The target is a ribosome hibernation promoting factor from a gammaproteobacterium, a member of a family that holds ribosomes inactive when growth slows. The binder is an antibody Fv, numbered sequentially along each chain shown.

Target sequence, possibly a single domain of the protein: MQLDITGKHVDINERLRSNIKKKLSRIERHYDQITTVRMILSVDKIQYRAEATVHVNGNELFADTRAPDILSAIDSLVNKLDRQVIKHKEKSTRHRDRAAHR

Starting antibody: VH: QVQLQESGPGLVKPSETLSVTCTVSGGSISSDYYYWGWIRQPPGKGLEWIGSILSFDITHYNPSLKSRVTISVDTSKNQFSLKLSSVTAADTAVYYCARGKVIWDPYNPGDSSIEFLHWGQGTLVTVSS VL: DIQMTQSPSTLSASVGDSVTITCRASQSINSALAWYQQKPGKAPKLLIYKASNLQSGVPSRFSGSGSGTEFTLTISSLQPDDFATYYCQQGYSLPLTFGQGTKLEIK

Predicted starting complex, target first:
């Protein structure tokens, strides 16, 4: 999995980058076909926004979140992506099962 | 009952670096989603926000000071510190550390605000030859 | 940057009076306005957050109102302990900014 993190008015340090990578690796345990994650972290006034585009097996999954601090925004984002990855995996499994019965 | 206490040099020479440390007790600096802020007040004048540090050393600085300011955390000592480089007499002030948080409105996120509830007693730093 | 302008700069009043201090923002800050009280040699004390919410432990004679660009702090039935300087602060956007202060003299 390739991770690209961009900050807009937020400085991205290695401690934060490592924390994000660790949280995203939990999603990889569910679904190993993730190729890239592009994440943008930003602050507008005092509101933090975390958004990501996740590439999986020829598809893109997108989520964003807003929170009063950057860690809360990232945690929410990872939870949303995890739910989307699981939903995507279940659709792929059903498609393969239908093909196998034909 | 979190308590904050500043410690600083009292006197700093022009062109040198001013350094002030805030010691936090009654709470952990690394366990909560707070703004750990520095605010200063020149004698007889108003308050100026210098900057704040958050989780994972995310920092925000007042643009008026941004080139000269560094705020850092030492979690092992439960402290956060301010360094202000290239000081002049205009940097003479009482330096306060404070803990703030975002009061977030989930129905109207644009109505969110940052306020500082807990303040240290302040420490005067004088810049003089 | 959002400028905060307080008026008046100095206010004289008698015990038992009601007084009003005004804070104006250079652009809308919605309700993201705090009021602080500062006594000589002491740190600021939070009185009001989000324009109108009374901080725990602050007497009910203090009240705040306003939104957008104009805000007021009202002290009804002024007490001797209320002699202090009052600051407003916008918490809407970075950098955080304070008003220049209003000195309340009891006379």
């Amino acid at each position: 999995m390739q991770l690209d993190i961009t900050g807009k008015h937020v400085d991205i340090n290695e401690r934060l980058r490592s924390n994000i990578k660790k949280k995203l690796s939990r999603i990889e345990r569910h679904y190993d076909q993730i190729t890239t994650v592009r994440m943008i972290l930003s602050v507008d006034k005092i509101q933090y926004r975390a958004e990501a585009t996740v590439h999986v097996n020829g598809n893109e999954l997108f989520a964003d979140t807003r929170a009063p601090d950057i860690l809360s925004a990232i945690d929410s984002l990872v939870n949303k992506l995890d739910r989307q990855v699981i939903k995507h995996k279940e659709k792929s499994t059903r498609h393969r099962d239908r093909a196998a019965h034909r | 009952q979190v308590q904050l206490q500043e410690s600083g040099p009292g006197l700093v020479k022009p062109s040198e670096t001013l350094s002030v440390t805030c010691t936090v007790s009654g709470g952990s600096i690394s366990s909560d989603y707070y703004y750990w802020g520095w605010i200063r007040q020149p004698p007889g004048k108003g308050l100026e926000w210098i900057g704040s540090i958050l989780s994972f050393d995310i920092t925000h600085y007042n643009p008026s000071l941004k080139s000269r300011v560094t705020i850092s955390v030492d979690t092992s000592k439960n402290q956060f510190s301010l360094k202000l480089s290239s000081v002049t007499a205009a940097d003479t002030a009482v330096y306060y550390c404070a803990r703030g948080k975002v009061i977030w409105d989930p129905y109207n996120p644009g109505d969110s605000s940052i306020e500082f509830l807990h303040w240290g007693q302040g420490t005067l730093v004088t810049v003089s030859s | 940057d959002i400028q905060m302008t307080q008026s008046p700069s100095t206010l004289s009043a008698s015990v038992g009076d009601s007084v009003t201090i005004t804070c104006r923002a250079s652009q809308s800050i919605n309700s993201a306005l705090a009021w602080y009280q500062q006594k000589p040699g002491k740190a600021p004390k939070l009185l009001i957050y989000k324009a109108s919410n009374l901080q725990s432990g602050v007497p009910s004679r203090f009240s705040g109102s306003g939104s957008g660009t104009e805000f007021t702090l009202t002290i009804s039935s002024l007490q001797p302990d209320d002699f202090a300087t009052y600051y407003c602060q916008q918490g809407y956007s970075l950098p955080l900014t304070f008003g220049q202060g209003t000195k309340l003299e009891i006379k």

The site on the target joins a helical patch (Arg15, Leu16, Asn19, Ile70 and Leu71) to two stretches of strand and loop, Val43 to Tyr48 and Arg66 to Asp69. At the outset, heavy-chain Phe56 and Asp57 meet the helical patch, heavy-chain CDR3 rests against target Ile46, Ala67 and Pro68, and light-chain CDR3 covers target Lys45 and Ile46. Every structure and outcome here is computed rather than measured, with each effect drawn from a comparison of predicted interfaces.

The first round changes heavy-chain Val102 to Phe, and the variant ranks worse. This CDR3 valine lies against target Pro68, whereas the phenylalanine variant cannot be placed reliably on the target. An aromatic ring may need more room than the position offers. The starting antibody remains the parent sequence, the best design so far and the basis of the next round.

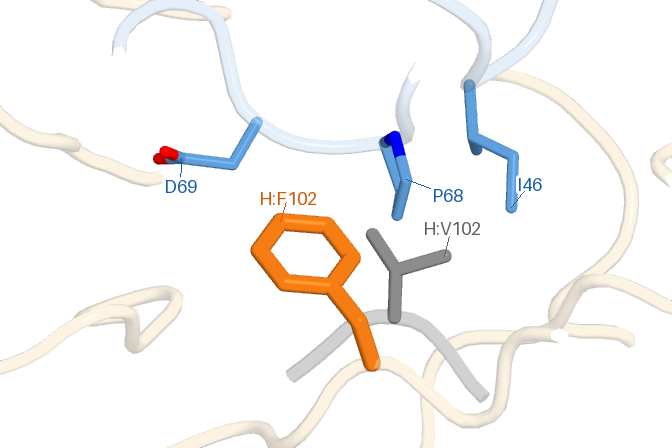
Heavy-chain Val102 to Phe beside target Ile46, Pro68 and Asp69, with the old side chain gray, the new one orange and target residues blue. In every panel, a dashed line is a polar contact in that particular model; the description keeps to bonds found in a majority of the models.

Changing heavy-chain Gly110 to Asp brings a predicted gain. The glycine, also in CDR3, has no consistent partner, and the aspartate only grazes target Gln47. So slight a contact hardly explains the result, although an acid may suit a site bearing Lys45 and Arg66. The substitution enters the parent sequence.

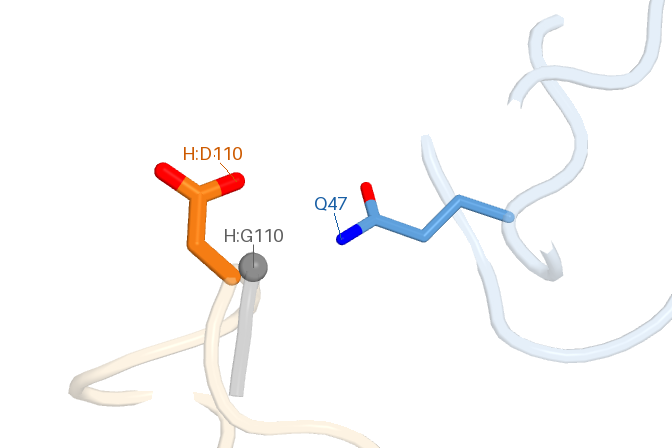
Heavy-chain Gly110 to Asp, with target Gln47.

The next round combines heavy-chain Asp32 to Tyr, Asp57 to Tyr and Ser112 to Trp, and ranks far lower. In the parent sequence, Asp32 has no stable contact, Asp57 forms a salt bridge with target Arg15, and Ser112 rests on target Ile46. The variant yields no trustworthy binding geometry. Losing the charge pair and crowding the serine's position are both plausible causes, and none of the three substitutions is kept.

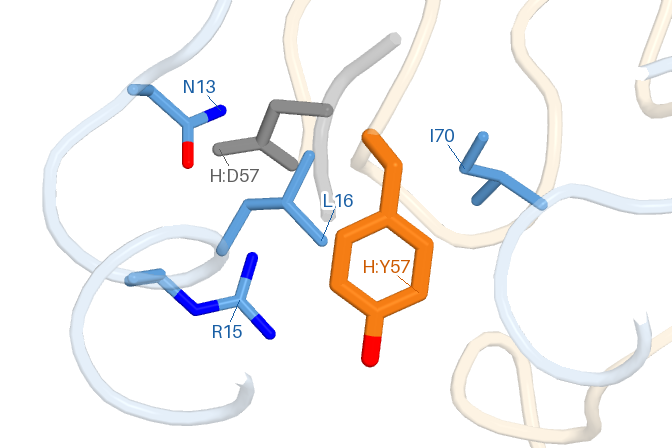
Heavy-chain Asp57 to Tyr, laid onto the earlier design's pose, with target Asn13, Arg15, Leu16 and Ile70.

Heavy-chain Ser55 to Lys and Ile58 to Met, together with light-chain Ser93 to Ile, produce a large predicted loss. Beforehand, Ser55 makes no lasting contact, Ile58 brushes target residues including Val10, Tyr48 and Ile70, and Ser93 sits against target Lys45. The new complex is too uncertain to show which change is responsible, and the parent sequence stands.

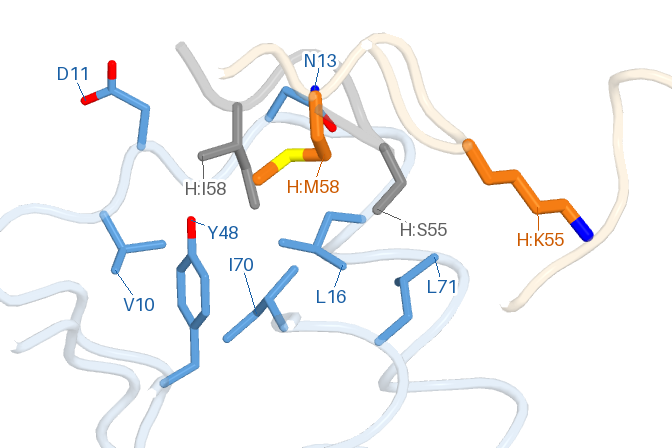
Heavy-chain Ile58 to Met and Ser55 to Lys, with target residues including Val10, Leu16, Tyr48 and Ile70.

When heavy-chain Asp32 changes to His, the modelled interface improves. This CDR1 position, previously without a regular partner, now packs against target Leu71. An imidazole ring is probably a better neighbour for leucine than a carboxylate, and removing a negative charge near target Asp69 may also help. The histidine is carried forward.

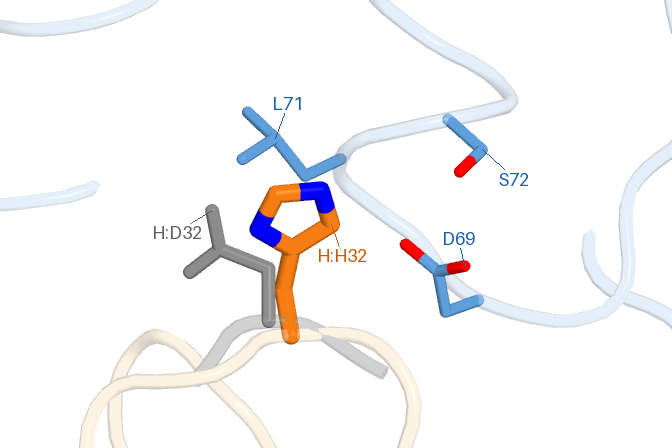
Heavy-chain Asp32 to His, with target Asp69, Leu71 and Ser72.

A round of heavy-chain Asp57 to Glu, Ile58 to Ala and His60 to Asn underperforms badly in silico. These CDR2 residues respectively supply the salt bridge to target Arg15, packing against target Ile70 and a hydrogen bond to target Tyr48. No dependable arrangement emerges for the variant. Glutamate preserves the charge, but its extra reach, or the smaller side chains at the other two positions, may spoil the fit. The set is discarded.

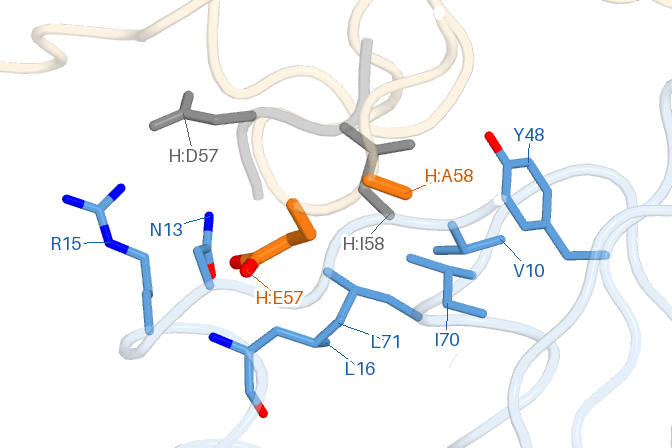
Heavy-chain Asp57 to Glu and Ile58 to Ala, with target residues including Arg15, Tyr48 and Ile70.

With heavy-chain Leu54 to Ala, Trp104 to Phe and Ile114 to Met, the design ranks higher. Ala54 largely withdraws from target Tyr48, Phe104 keeps the tryptophan's contacts with target Gln47, Arg66, Ala67 and Pro68, and Met114 stays on target Ile46. Elsewhere, heavy-chain Tyr35 gains packing against target Tyr48 and a hydrogen bond to the backbone of target Pro68. Heavy-chain Phe56 also reaches target Ile70, while heavy-chain Asp110 loses a hydrogen bond it had by now formed with target Gln47. Smaller side chains may let their neighbours settle closer, but no single substitution can take the credit. All three join the parent sequence.

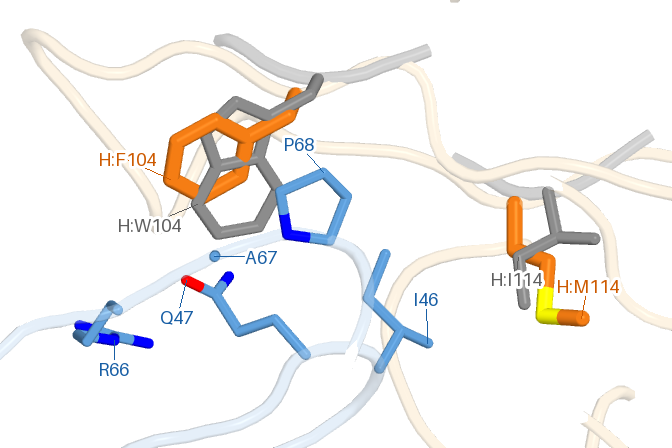
Heavy-chain Trp104 to Phe and Ile114 to Met, with target Ile46, Gln47, Arg66, Ala67 and Pro68.

Heavy-chain Tyr35 to Ser, Ile103 to Thr and Met114 to Ile, with light-chain Leu33 to Val, leave the ranking about level. Ser35 gives up both tyrosine contacts, Ile114 still meets target Ile46, and the other two positions have no regular target partner before or after. Heavy-chain Phe104 loses target Arg66 and Ala67, and heavy-chain Pro109 also parts from that arginine. A new hydrogen bond from heavy-chain Ser112 to target Gln47 may partly compensate. The parent sequence is retained.

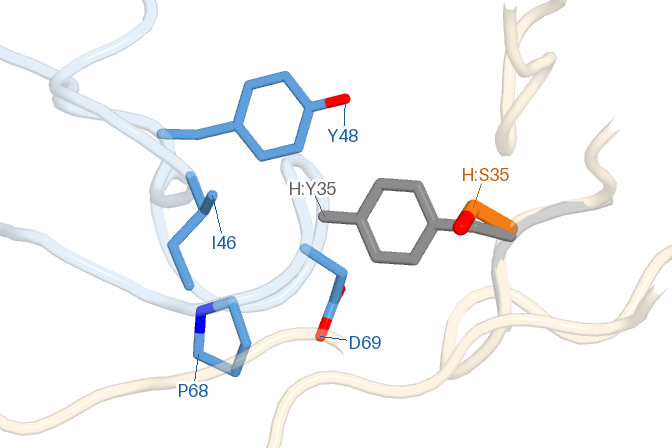
Heavy-chain Tyr35 to Ser, with target Ile46, Tyr48, Pro68 and Asp69.

Changing heavy-chain Glu115 to His is essentially neutral in silico. Neither side chain engages the target from this CDR3 position, which probably explains why removing the charge matters so little. The substitution is not adopted.

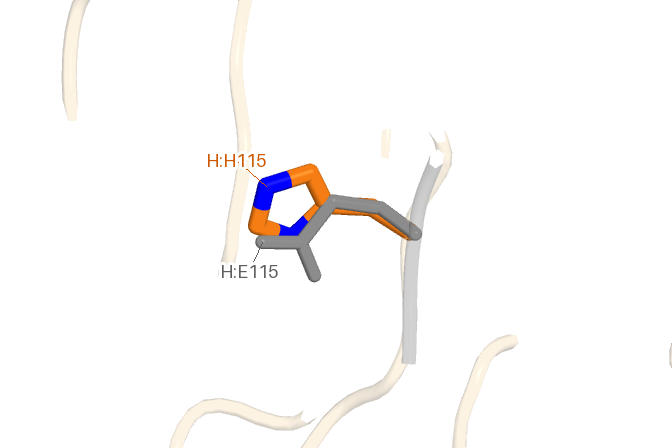
Heavy-chain Glu115 to His, with no target residue near enough to draw.

With heavy-chain Phe56 to Thr alone, the modelled interface deteriorates sharply. Phenylalanine spreads across target Arg15, Leu16, Asn19, Ile70 and Leu71 and makes a backbone hydrogen bond to target Asn13. Threonine retains only the Leu71 contact. Farther away, target Arg66 loses its packing with heavy-chain Pro109 and its salt bridge with heavy-chain Asp110. A small polar side chain apparently cannot span the helical patch as the ring does, so phenylalanine stays.

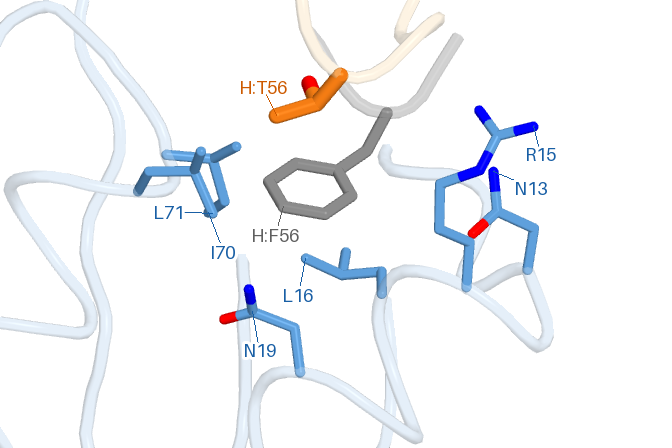
Heavy-chain Phe56 to Thr, with target Asn13, Arg15, Leu16, Asn19, Ile70 and Leu71.

A variant carrying heavy-chain His60 to Phe, Asp111 to Asn and Ser113 to Ala, plus light-chain Leu33 to Val, outperforms the parent sequence in silico. Phe60 keeps the contact with target Val43 and exchanges a hydrogen bond to target Tyr48 for packing against it. Position 113 still only skims target Ile46, and the other two remain without consistent partners. A nonpolar ring suits valine and tyrosine neighbours, making Phe60 a plausible contributor, though the round does not isolate it. All four substitutions are kept.

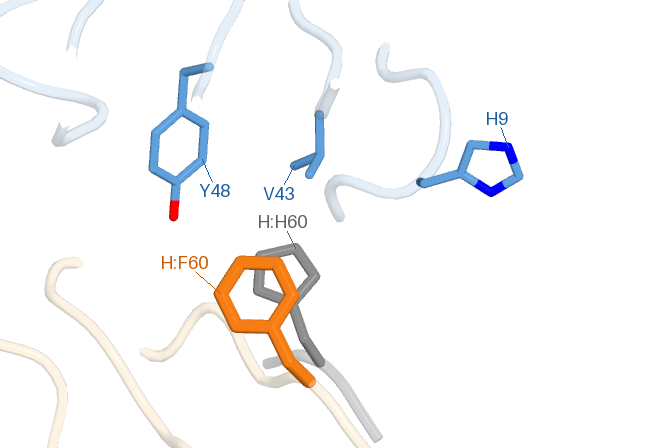
Heavy-chain His60 to Phe, with target His9, Val43 and Tyr48.

Combining heavy-chain Tyr35 to Phe, Phe56 to Tyr and Pro109 to Arg with light-chain Leu94 to Trp gives a design that ranks far worse. Phe35 lacks the hydroxyl to bond with the backbone of target Pro68. Tyr56 adds a hydrogen bond to target Asn19 but leaves target Ile70 and Leu71. Arg109 trades packing on target Arg66 for a bond to its backbone, and Trp94 only grazes target Ile46, which leucine packed against. Other heavy-chain contacts shift as well: Val102 loses target Ile46 and Phe104 loses target Arg66 and Ala67, while His32 gains target Asp69 and Ser112 gains target Ile46. The new contacts seem not to repay the lost hydrophobic packing, and the set is dropped.

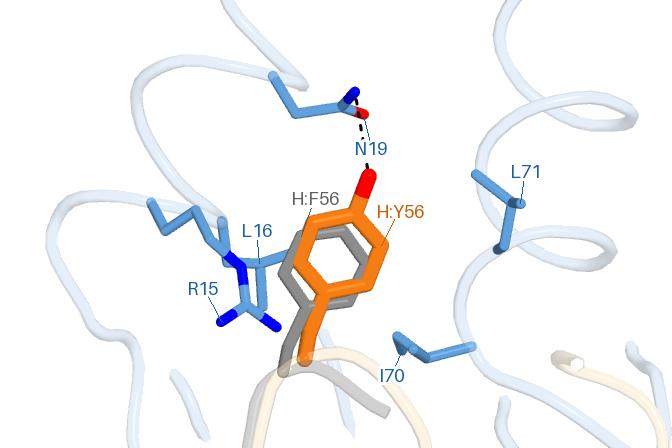
Heavy-chain Phe56 to Tyr, with target Arg15, Leu16, Asn19, Ile70 and Leu71.

Heavy-chain Tyr35 to Ala, Phe56 to Pro and Ser112 to Arg, alongside light-chain Leu94 to Ile, bring a steep predicted loss. The antibody docks differently. Pro56 no longer holds the helical patch, Ile94 loses target Ile46, and Ala35 merely brushes target Pro68. Where Ser112 skimmed target Ile46 and Gln47, arginine lies on target Leu71 and pairs with target Asp75, close to the like charge of target Lys23. The new salt bridge appears a poor exchange for the original contacts, and the parent sequence is unchanged.

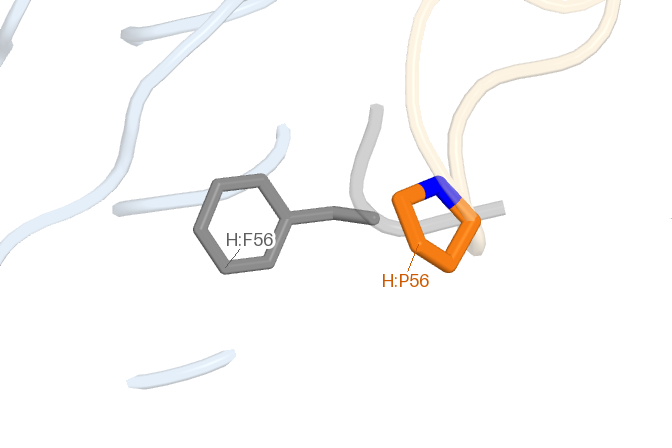
Heavy-chain Phe56 to Pro, with the old binder laid onto the new pose and no target residue near enough to draw.

After heavy-chain Tyr33 changes to Lys, the design ranks about the same. Both residues make only glancing contact with target Asp69 from CDR1. No salt bridge appears, which suggests that a nearby opposite charge offers little without suitable geometry. Tyrosine is retained.

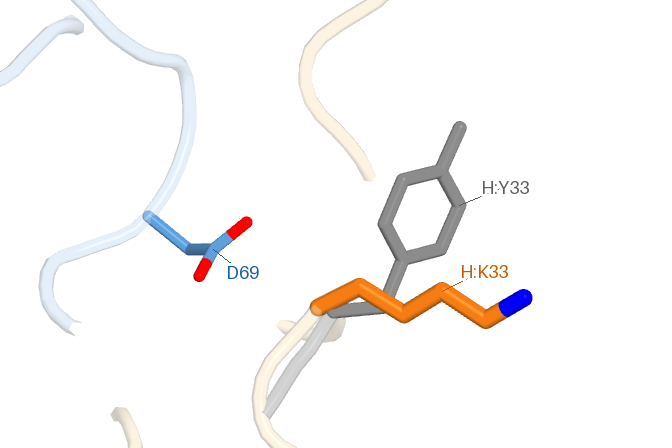
Heavy-chain Tyr33 to Lys, with target Asp69.

Heavy-chain Tyr35 to Asn and Phe60 to Ile, with light-chain Gly91 to Trp, rank far lower. In the parent sequence, Tyr35 bonds to the backbone of target Pro68, Phe60 covers target Val43 and Tyr48, and Gly91 just reaches target Ile46. The variant's placement is unreliable, leaving the cause open. The loss of two interface rings could contribute, as could forcing tryptophan into a glycine's space. None is carried forward.

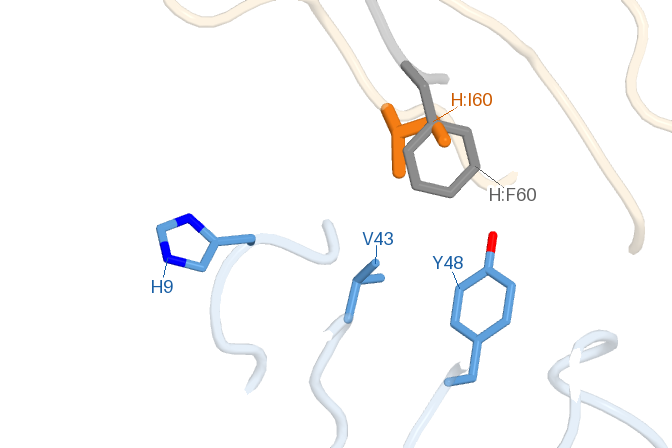
Heavy-chain Phe60 to Ile, with target His9, Val43 and Tyr48.

The best design overall is the parent sequence established in the eleventh round, which ranks far better than the start and has a confidently predicted interface. It carries heavy-chain His32, Ala54, Phe60, Phe104, Asp110, Asn111, Ala113 and Met114, with light-chain Val33.

Final antibody: VH: QVQLQESGPGLVKPSETLSVTCTVSGGSISSHYYYWGWIRQPPGKGLEWIGSIASFDITFYNPSLKSRVTISVDTSKNQFSLKLSSVTAADTAVYYCARGKVIFDPYNPDNSAMEFLHWGQGTLVTVSS VL: DIQMTQSPSTLSASVGDSVTITCRASQSINSAVAWYQQKPGKAPKLLIYKASNLQSGVPSRFSGSGSGTEFTLTISSLQPDDFATYYCQQGYSLPLTFGQGTKLEIK

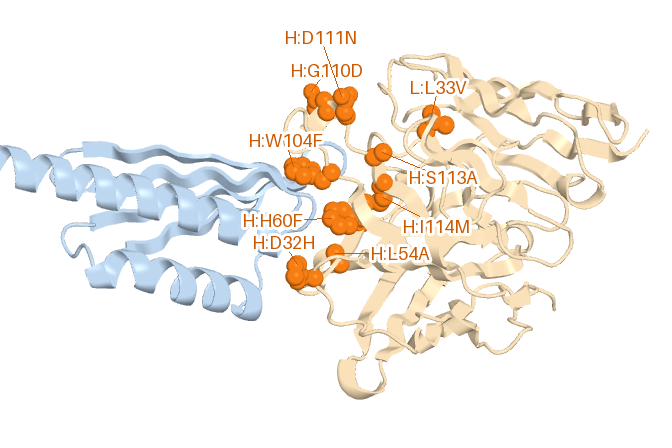
The final complex, with the target pale blue, the binder pale orange and side chains that differ from the start shown as orange spheres.

Against the target's helical patch, the predictions favor phenylalanine at heavy-chain position 56, the clearest preference shown by a single substitution. Around it, heavy-chain Asp57 pairs with target Arg15, Ile58 adds nonpolar packing, and His32 rests on target Leu71. Across the strands and loops, the favored design sets heavy-chain Phe60 against target Val43 and Tyr48, and heavy-chain Phe104 along target Arg66 to Pro68. An acid at heavy-chain position 110 ultimately bridges target Lys45 and Arg66. Moderately sized nonpolar side chains at heavy-chain 102 and 114 and light-chain 94 surround target Ile46, while light-chain Tyr92 and Ser93 flank target Lys45. Heavy-chain Tyr35 bonds to the target backbone, although one variant loses it at no net cost.

The predictions argue against threonine at heavy-chain 56 and a bulky ring at heavy-chain 102. Less certainly, because those substitutions come in groups, they disfavor tyrosine or proline at heavy-chain 56, changes to heavy-chain Asp57 and Ile58, and large side chains around target Ile46. Altering charge at positions with little or no target contact, as at heavy-chain 33 and 115, need not bring any predicted gain.